Designing a minibinder against a Parabacteroides RelE/ParE family toxin

The target was a RelE/ParE family toxin from a type II toxin-antitoxin system of Parabacteroides. The site was a helical surface of leucines, tyrosines and mostly basic charged residues. All structures and outcomes described here were computed, and none was measured.

Target sequence: MAYQVKWMPNAQSQRKEILYYGLQAFGLNAARKMRESIIHMADLLERNPYMGMQEPLLSHYTYTYRSFVFHANYKLVYRVDEATYTIIVVAIWDTRREPKSLANDIDL

Starting binder, 65 residues: MSEEEKEELKKFAKEANSVVKMFVKSAEENGGEDIEDEIEFAKEIIDGMFDKLKKKIKKIRKEKQ

Backbone model:
């Protein structure tokens, strides 16, 4: 069964913020490459739903959250819904931010 | 509408125009290769700019109430 990626609203907002920041700080080509990297990682997750490690900062919740570092400063945070074959992306997280803030910025 | 709100809208218009000009220039330089994907990329950037504008306007209005 093929999995498909779904982007939750907060993850969509974080993705847009990262792309805008990249454009302003580093230019159009940098923002394009970042977008391509995000799309590539989503594609890899569709083929490898469990490639991310369990996220210790979210261990107290009903769902098992996983994360995968795809860039020096960013990790993708997600969960797998096996009933619907869906990878639910809940955040793109800036790893330089305070770790305790992660739970506040996701759609649980 | 306050002067602060007018300033934010003017800044947004200038930034949005600059972003659109960047995409047009890039498309001209690469001969229109992958233009449909480049349009989607531009839309994502501009949508994010609108999200930021809405947040700024909401903040200004809260501070004035």
């Amino acid at each position: 069964m093929a999995y498909q990626v779904k982007w939750m609203p907060n993850a969509q907002s974080q993705r847009k913020e990262i792309l805008y920041y990249g454009l302003q700080a580093f230019g159009l080509n940098a923002a394009r490459k970042m977008r391509e990297s995000i799309i590539h990682m989503a594609d890899l997750l569709e083929r490898n739903p469990y490639m991310g490690m369990q996220e210790p900062l979210l261990s107290h919740y009903t769902y098992t959250y996983r994360s995968f570092v795809f860039h020096a400063n960013y990790k993708l945070v997600y969960r797998v819904d096996e009933a619907t074959y869906t990878i639910i992306v809940v955040a793109i997280w800036d790893t330089r931010r305070e770790p305790k803030s992660l739970a506040n910025d996701i759609d649980l | 509408m306050s002067e602060e709100e007018k300033e934010e809208l003017k800044k947004f218009a200038k930034e949005a125009n600059s972003v659109v000009k960047m995409f047009v220039k890039s498309a001209e330089e690469n001969g229109g290769e992958d233009i449909e994907d480049e349009i989607e990329f531009a839309k994502e950037i501009i949508d994010g700019m609108f999200d930021k504008l809405k947040k700024k306007i909401k903040k200004i209005r809260k501070e004035k109430q």

From helix 1, binder Val19, Met22 and Phe23 covered target Leu23 and Leu28. From helix 2, binder Phe41 lay against target Leu28, Ala31, Arg32 and Arg35, while binder Ile45, Met49 and Lys52 gathered around target Tyr20. Each design was made from the best one so far, called the parent.

The replacements V19L, M22H and F41Y were predicted to weaken binding greatly. In the parent, binder Val19 and Met22 both touched target Leu23, but the variant could not be placed reliably. Adding polar groups at positions 22 and 41 may have spoiled nonpolar packing.

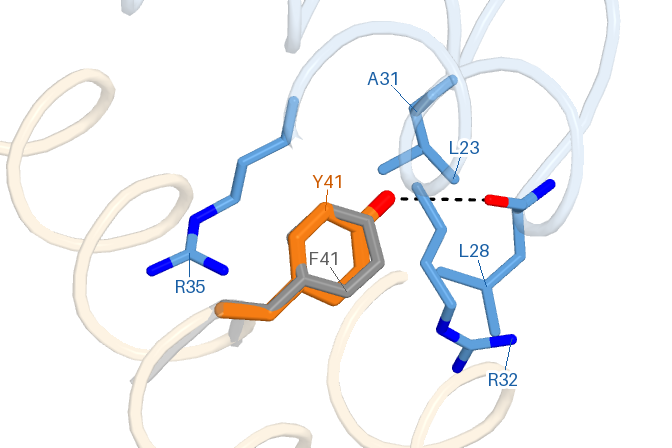
F41Y with target Leu23, Leu28, Ala31, Arg32 and Arg35, showing the old side chain in gray, the new in orange and the target's residues in blue. Dashes in these pictures mark polar contacts in a single prediction; the discussion ignores those that don't recur across predictions.

S26D, E40S and F41I were computed to be strongly unfavorable. Binder Asp26 turned a hydrogen bond with target Arg32 into a salt bridge, and binder Ser40 hydrogen-bonded to target Arg35. However, Ile41 missed target Leu28 and Ala31, a loss of packing that probably outweighed the polar gains.

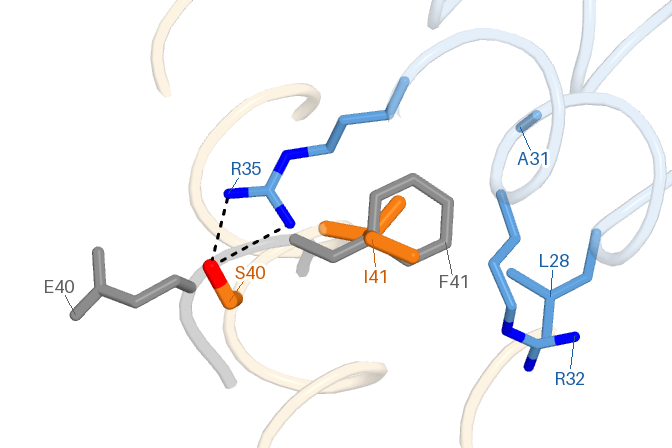
F41I and E40S beside target Leu28, Ala31, Arg32 and Arg35.

For I35L, E38Q and D47E, the prediction was weaker binding. Binder position 35 stayed off the interface, and Glu47 kept the salt bridge to target Lys16. Neutral Gln38 lost the bridge to target Arg32, which seemed the likeliest cause.

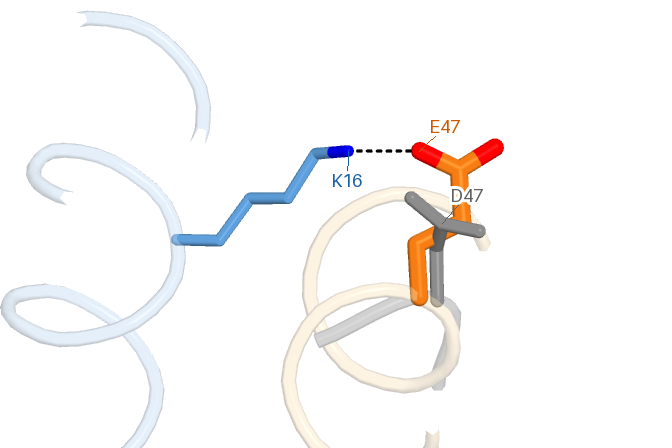
D47E beside target Lys16.

F41L with M49L left predicted binding about the same. Binder Leu41 exchanged target Leu28 for Leu19 while keeping Ala31, Arg32 and Arg35, and binder Leu49 still touched target Tyr20. Leucine appeared to preserve enough nonpolar contact at both positions, but the parent was retained.

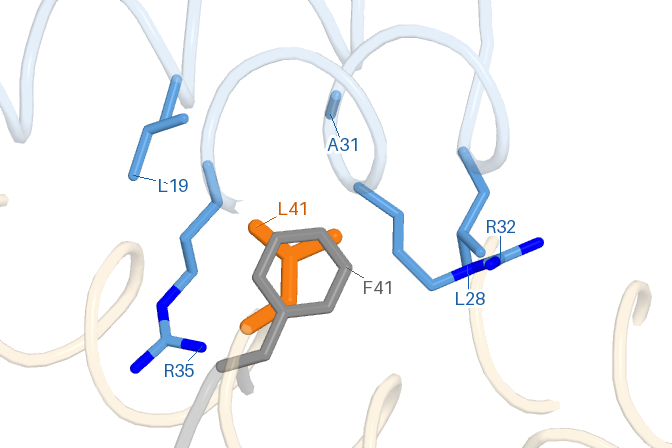
F41L among target Leu19, Leu28, Ala31, Arg32 and Arg35.

N30E, D47E and K52L were predicted to strengthen binding, and this design became the parent. Binder Lys52 had touched only target Tyr20, whereas Leu52 reached Glu17 and Tyr21 too. Binder Glu47 held the bridge to target Lys16, and Glu30 made no lasting contact at this stage. Leucine suits aromatic surfaces and plausibly helped, although its effect was not isolated.

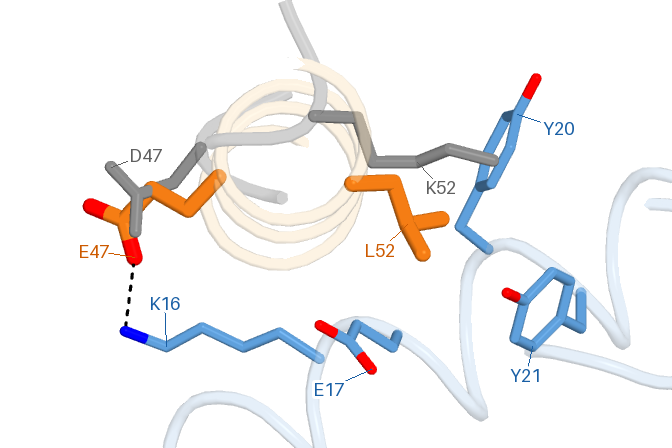
K52L and D47E with target Lys16, Glu17, Tyr20 and Tyr21.

I45G and E47H were computed to be highly unfavorable. No dependable bound arrangement emerged. Glycine removed the side chain that had met target Leu19, Tyr20 and Leu23 and may have loosened the binder's helix, while histidine removed the negative charge facing target Lys16.

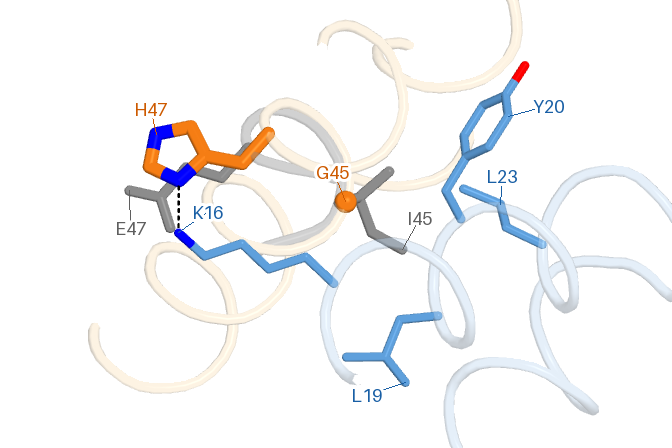
I45G and E47H with target Lys16, Leu19, Tyr20 and Leu23.

With E15Y, E47Y and G48W, predicted binding weakened sharply. The new contacts were uncertain. Binder Gly48 had sat just within reach of target Lys16 and Glu17, so tryptophan may have lacked room. The tyrosines also replaced glutamates that had hydrogen-bonded to target Tyr20 and paired with target Lys16.

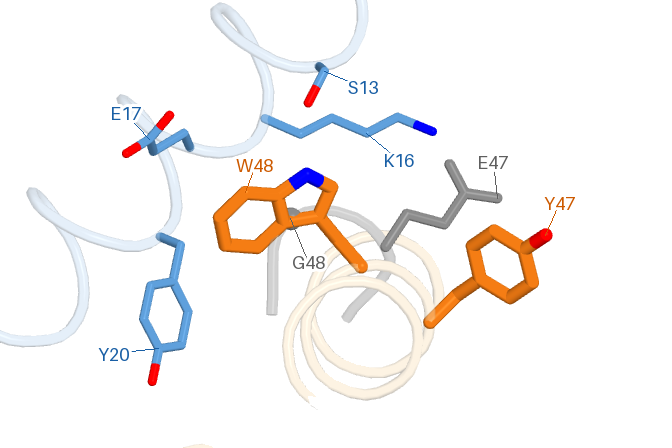
G48W and E47Y near target Ser13, Lys16, Glu17 and Tyr20.

The design carrying D51R, L52H and K55Y was computed to be far less favorable. Binder Arg51 gained a salt bridge to target Glu17, but Tyr55 lost one. Binder His52 kept only target Tyr20, giving up Glu17 and Tyr21, which again suggested that leucine's broader packing mattered.

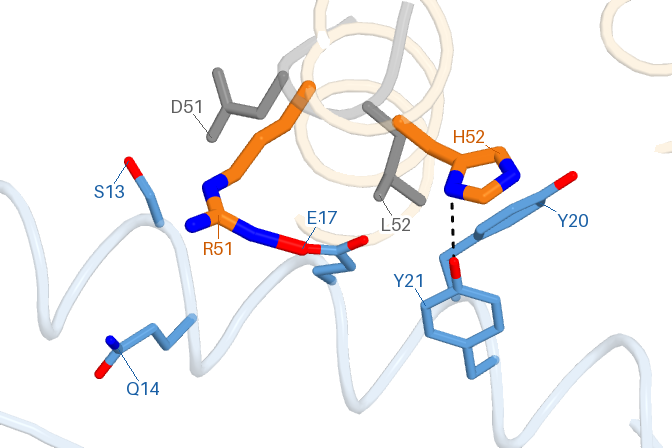
L52H and D51R with target Ser13, Gln14, Glu17, Tyr20 and Tyr21.

D37E, F41R and E44Q brought a large predicted weakening of binding. The complex could not be modelled with confidence. Arginine at binder position 41 would put positive charge beside target Arg32 and Arg35, where a nonpolar ring had rested, and glutamine could not maintain Glu44's salt bridge to Arg35.

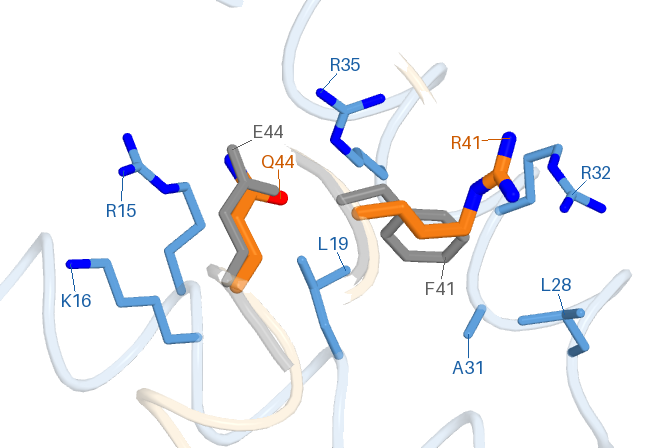
F41R and E44Q laid onto the parent's pose, near target Arg15, Leu19, Leu28, Arg32 and Arg35.

D37N, E40A and K55E were computed to be unfavorable. Binder Asn37 reduced a salt bridge with target Arg35 to a hydrogen bond, while position 40 still only grazed that arginine. Binder Glu55 lost the pairing with target Glu17, as expected for like charges. Bridges gained elsewhere apparently did not compensate.

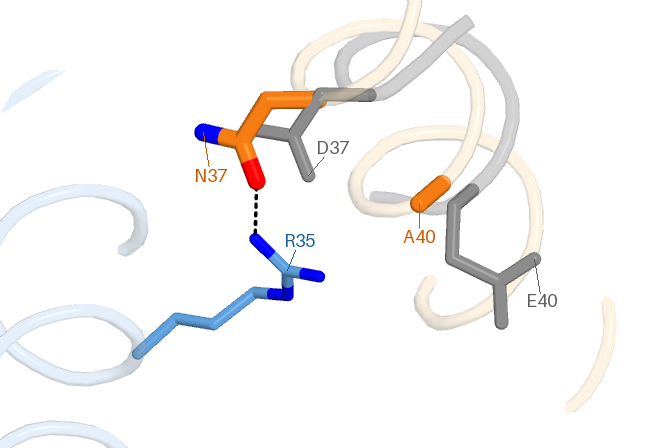
D37N and E40A beside target Arg35.

A13V with I45V was computed to be favorable, and both replacements were carried forward. Binder position 13 remained off the interface. Val45 kept target Tyr20 but released Leu19 and Leu23, and binder Phe41 now reached Leu19. The smaller side chain may have let the ring settle better, though the contacts did not clearly explain the gain.

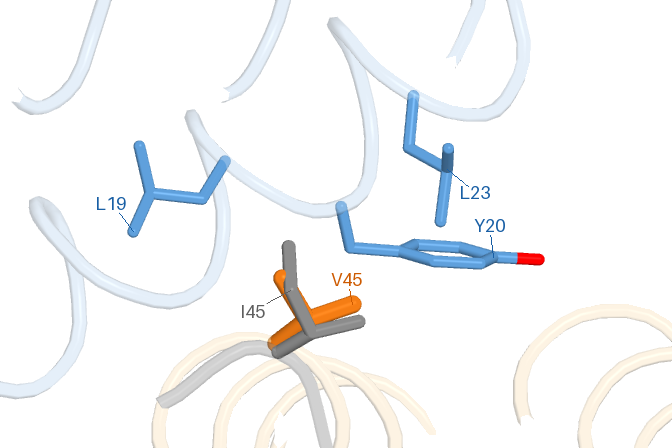
I45V with target Leu19, Tyr20 and Leu23.

F41D, E44Y and K55T were predicted to weaken binding severely. The binder's placement became unreliable. Aspartate might seem suited to the nearby target arginines, but it probably could not replace the ring's packing against target Leu19, Leu28 and Ala31. The other replacements removed the charges paired with target Arg35 and Glu17.

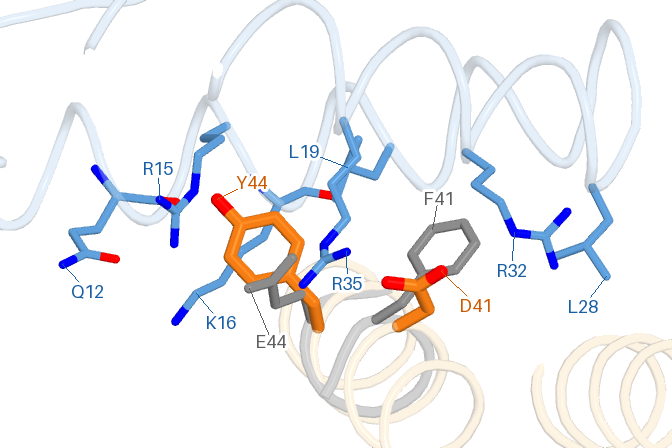
F41D and E44Y laid onto the parent's pose, near target Arg15, Lys16, Leu19, Leu28, Arg32 and Arg35.

V19I, E28K and E29K were computed to be roughly neutral and were not kept. Binder Ile19 touched target Tyr20 as well as Leu23, and neither lysine engaged the target. The added contact brought no evident net benefit.

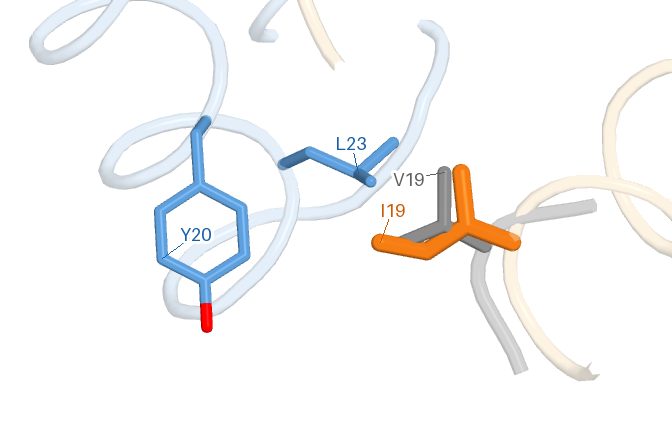
V19I beside target Tyr20 and Leu23.

Combining E15Y and E44K made predicted binding much weaker. No trustworthy structure was obtained. Binder Glu15 had hydrogen-bonded to target Tyr20, and binder Glu44 had paired with target Arg35, so both added bulk and charge repulsion were plausible causes.

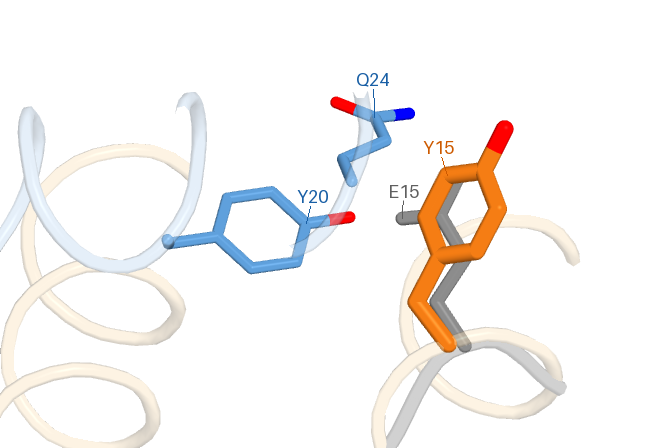
E15Y laid onto the parent's pose, with target Tyr20 and Gln24.

M22I and M49L made little difference to predicted binding, so the parent stayed. Binder Ile22 touched target Leu23 and Leu28, and Leu49 took over methionine's contact with target Tyr20. Both positions seemed to tolerate a similar nonpolar side chain.

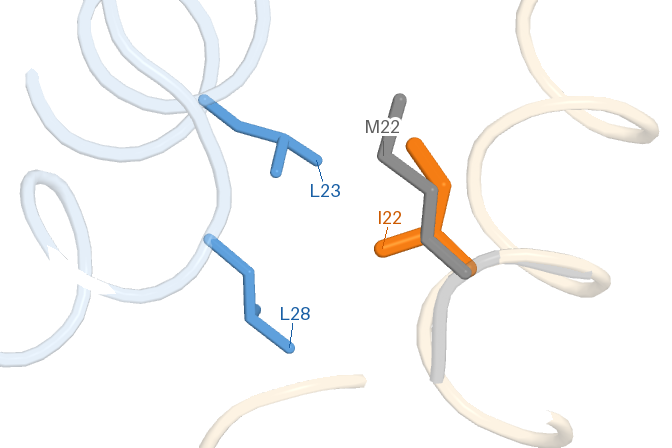
M22I beside target Leu23 and Leu28.

N17K, S18K and D51S were predicted to strengthen binding, giving a new parent. Neither lysine contacted the target consistently. Binder Asp51 had hydrogen-bonded to target Ser13 but sat close to the negative charge of target Glu17. Ser51 instead touched Glu17 and hydrogen-bonded to it. Relief of repulsion was a reasonable explanation, though the lysines could have contributed indirectly.

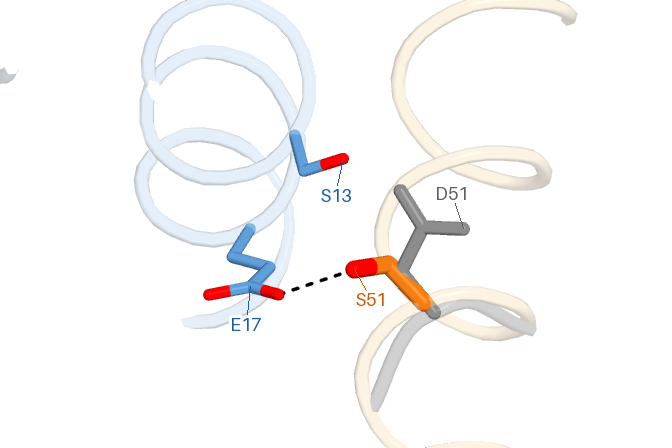
D51S with target Ser13 and Glu17.

I35L and M49H were computed to be about neutral and were not adopted. Binder position 35 again stayed clear of the target. Binder His49 kept the packing against target Tyr20 and added a hydrogen bond, while binder Glu15 moved its hydrogen bond from Tyr20 to target Gln24, possibly an even trade.

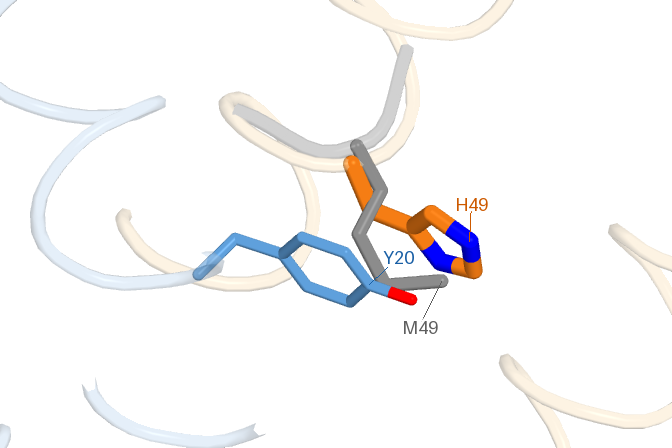
M49H beside target Tyr20.

The best design carried A13V, N17K, S18K, N30E, I45V, D47E, D51S and K52L. It was predicted to bind far more strongly than the starting binder, with a confidently modelled interface.

Best design: MSEEEKEELKKFVKEAKKVVKMFVKSAEEEGGEDIEDEIEFAKEVIEGMFSLLKKKIKKIRKEKQ

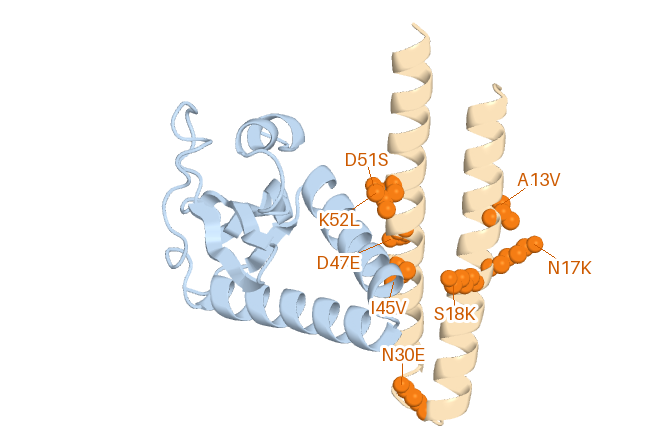
The final complex, with the target in pale blue, the binder in pale orange and side chains that differ from the start as orange spheres.

The predictions favored a nonpolar center ringed by complementary charges, although no replacement was tested alone. Binder position 41 suited phenylalanine or leucine against target Leu19, Ala31, Arg32 and Arg35. Around target Tyr20, the favored binder residues were valine at 45 and leucine at 52, which also reached target Tyr21, while position 49 accepted methionine, leucine or histidine. Nonpolar binder residues at 19, 22 and 23 covered target Leu23 and Leu28.

At the rim, the predictions favored binder acids at 30 and 38 for target Arg32, at 37 and 44 for Arg35, and at 47 for Lys16. Target Glu17 was best met by binder Lys55 and a neutral Ser51. The predictions disfavored designs that removed or reversed the rim charges, put polar, charged or beta-branched residues at binder position 41, cut position 45 to glycine, or placed bulky aromatics at 15 or 48.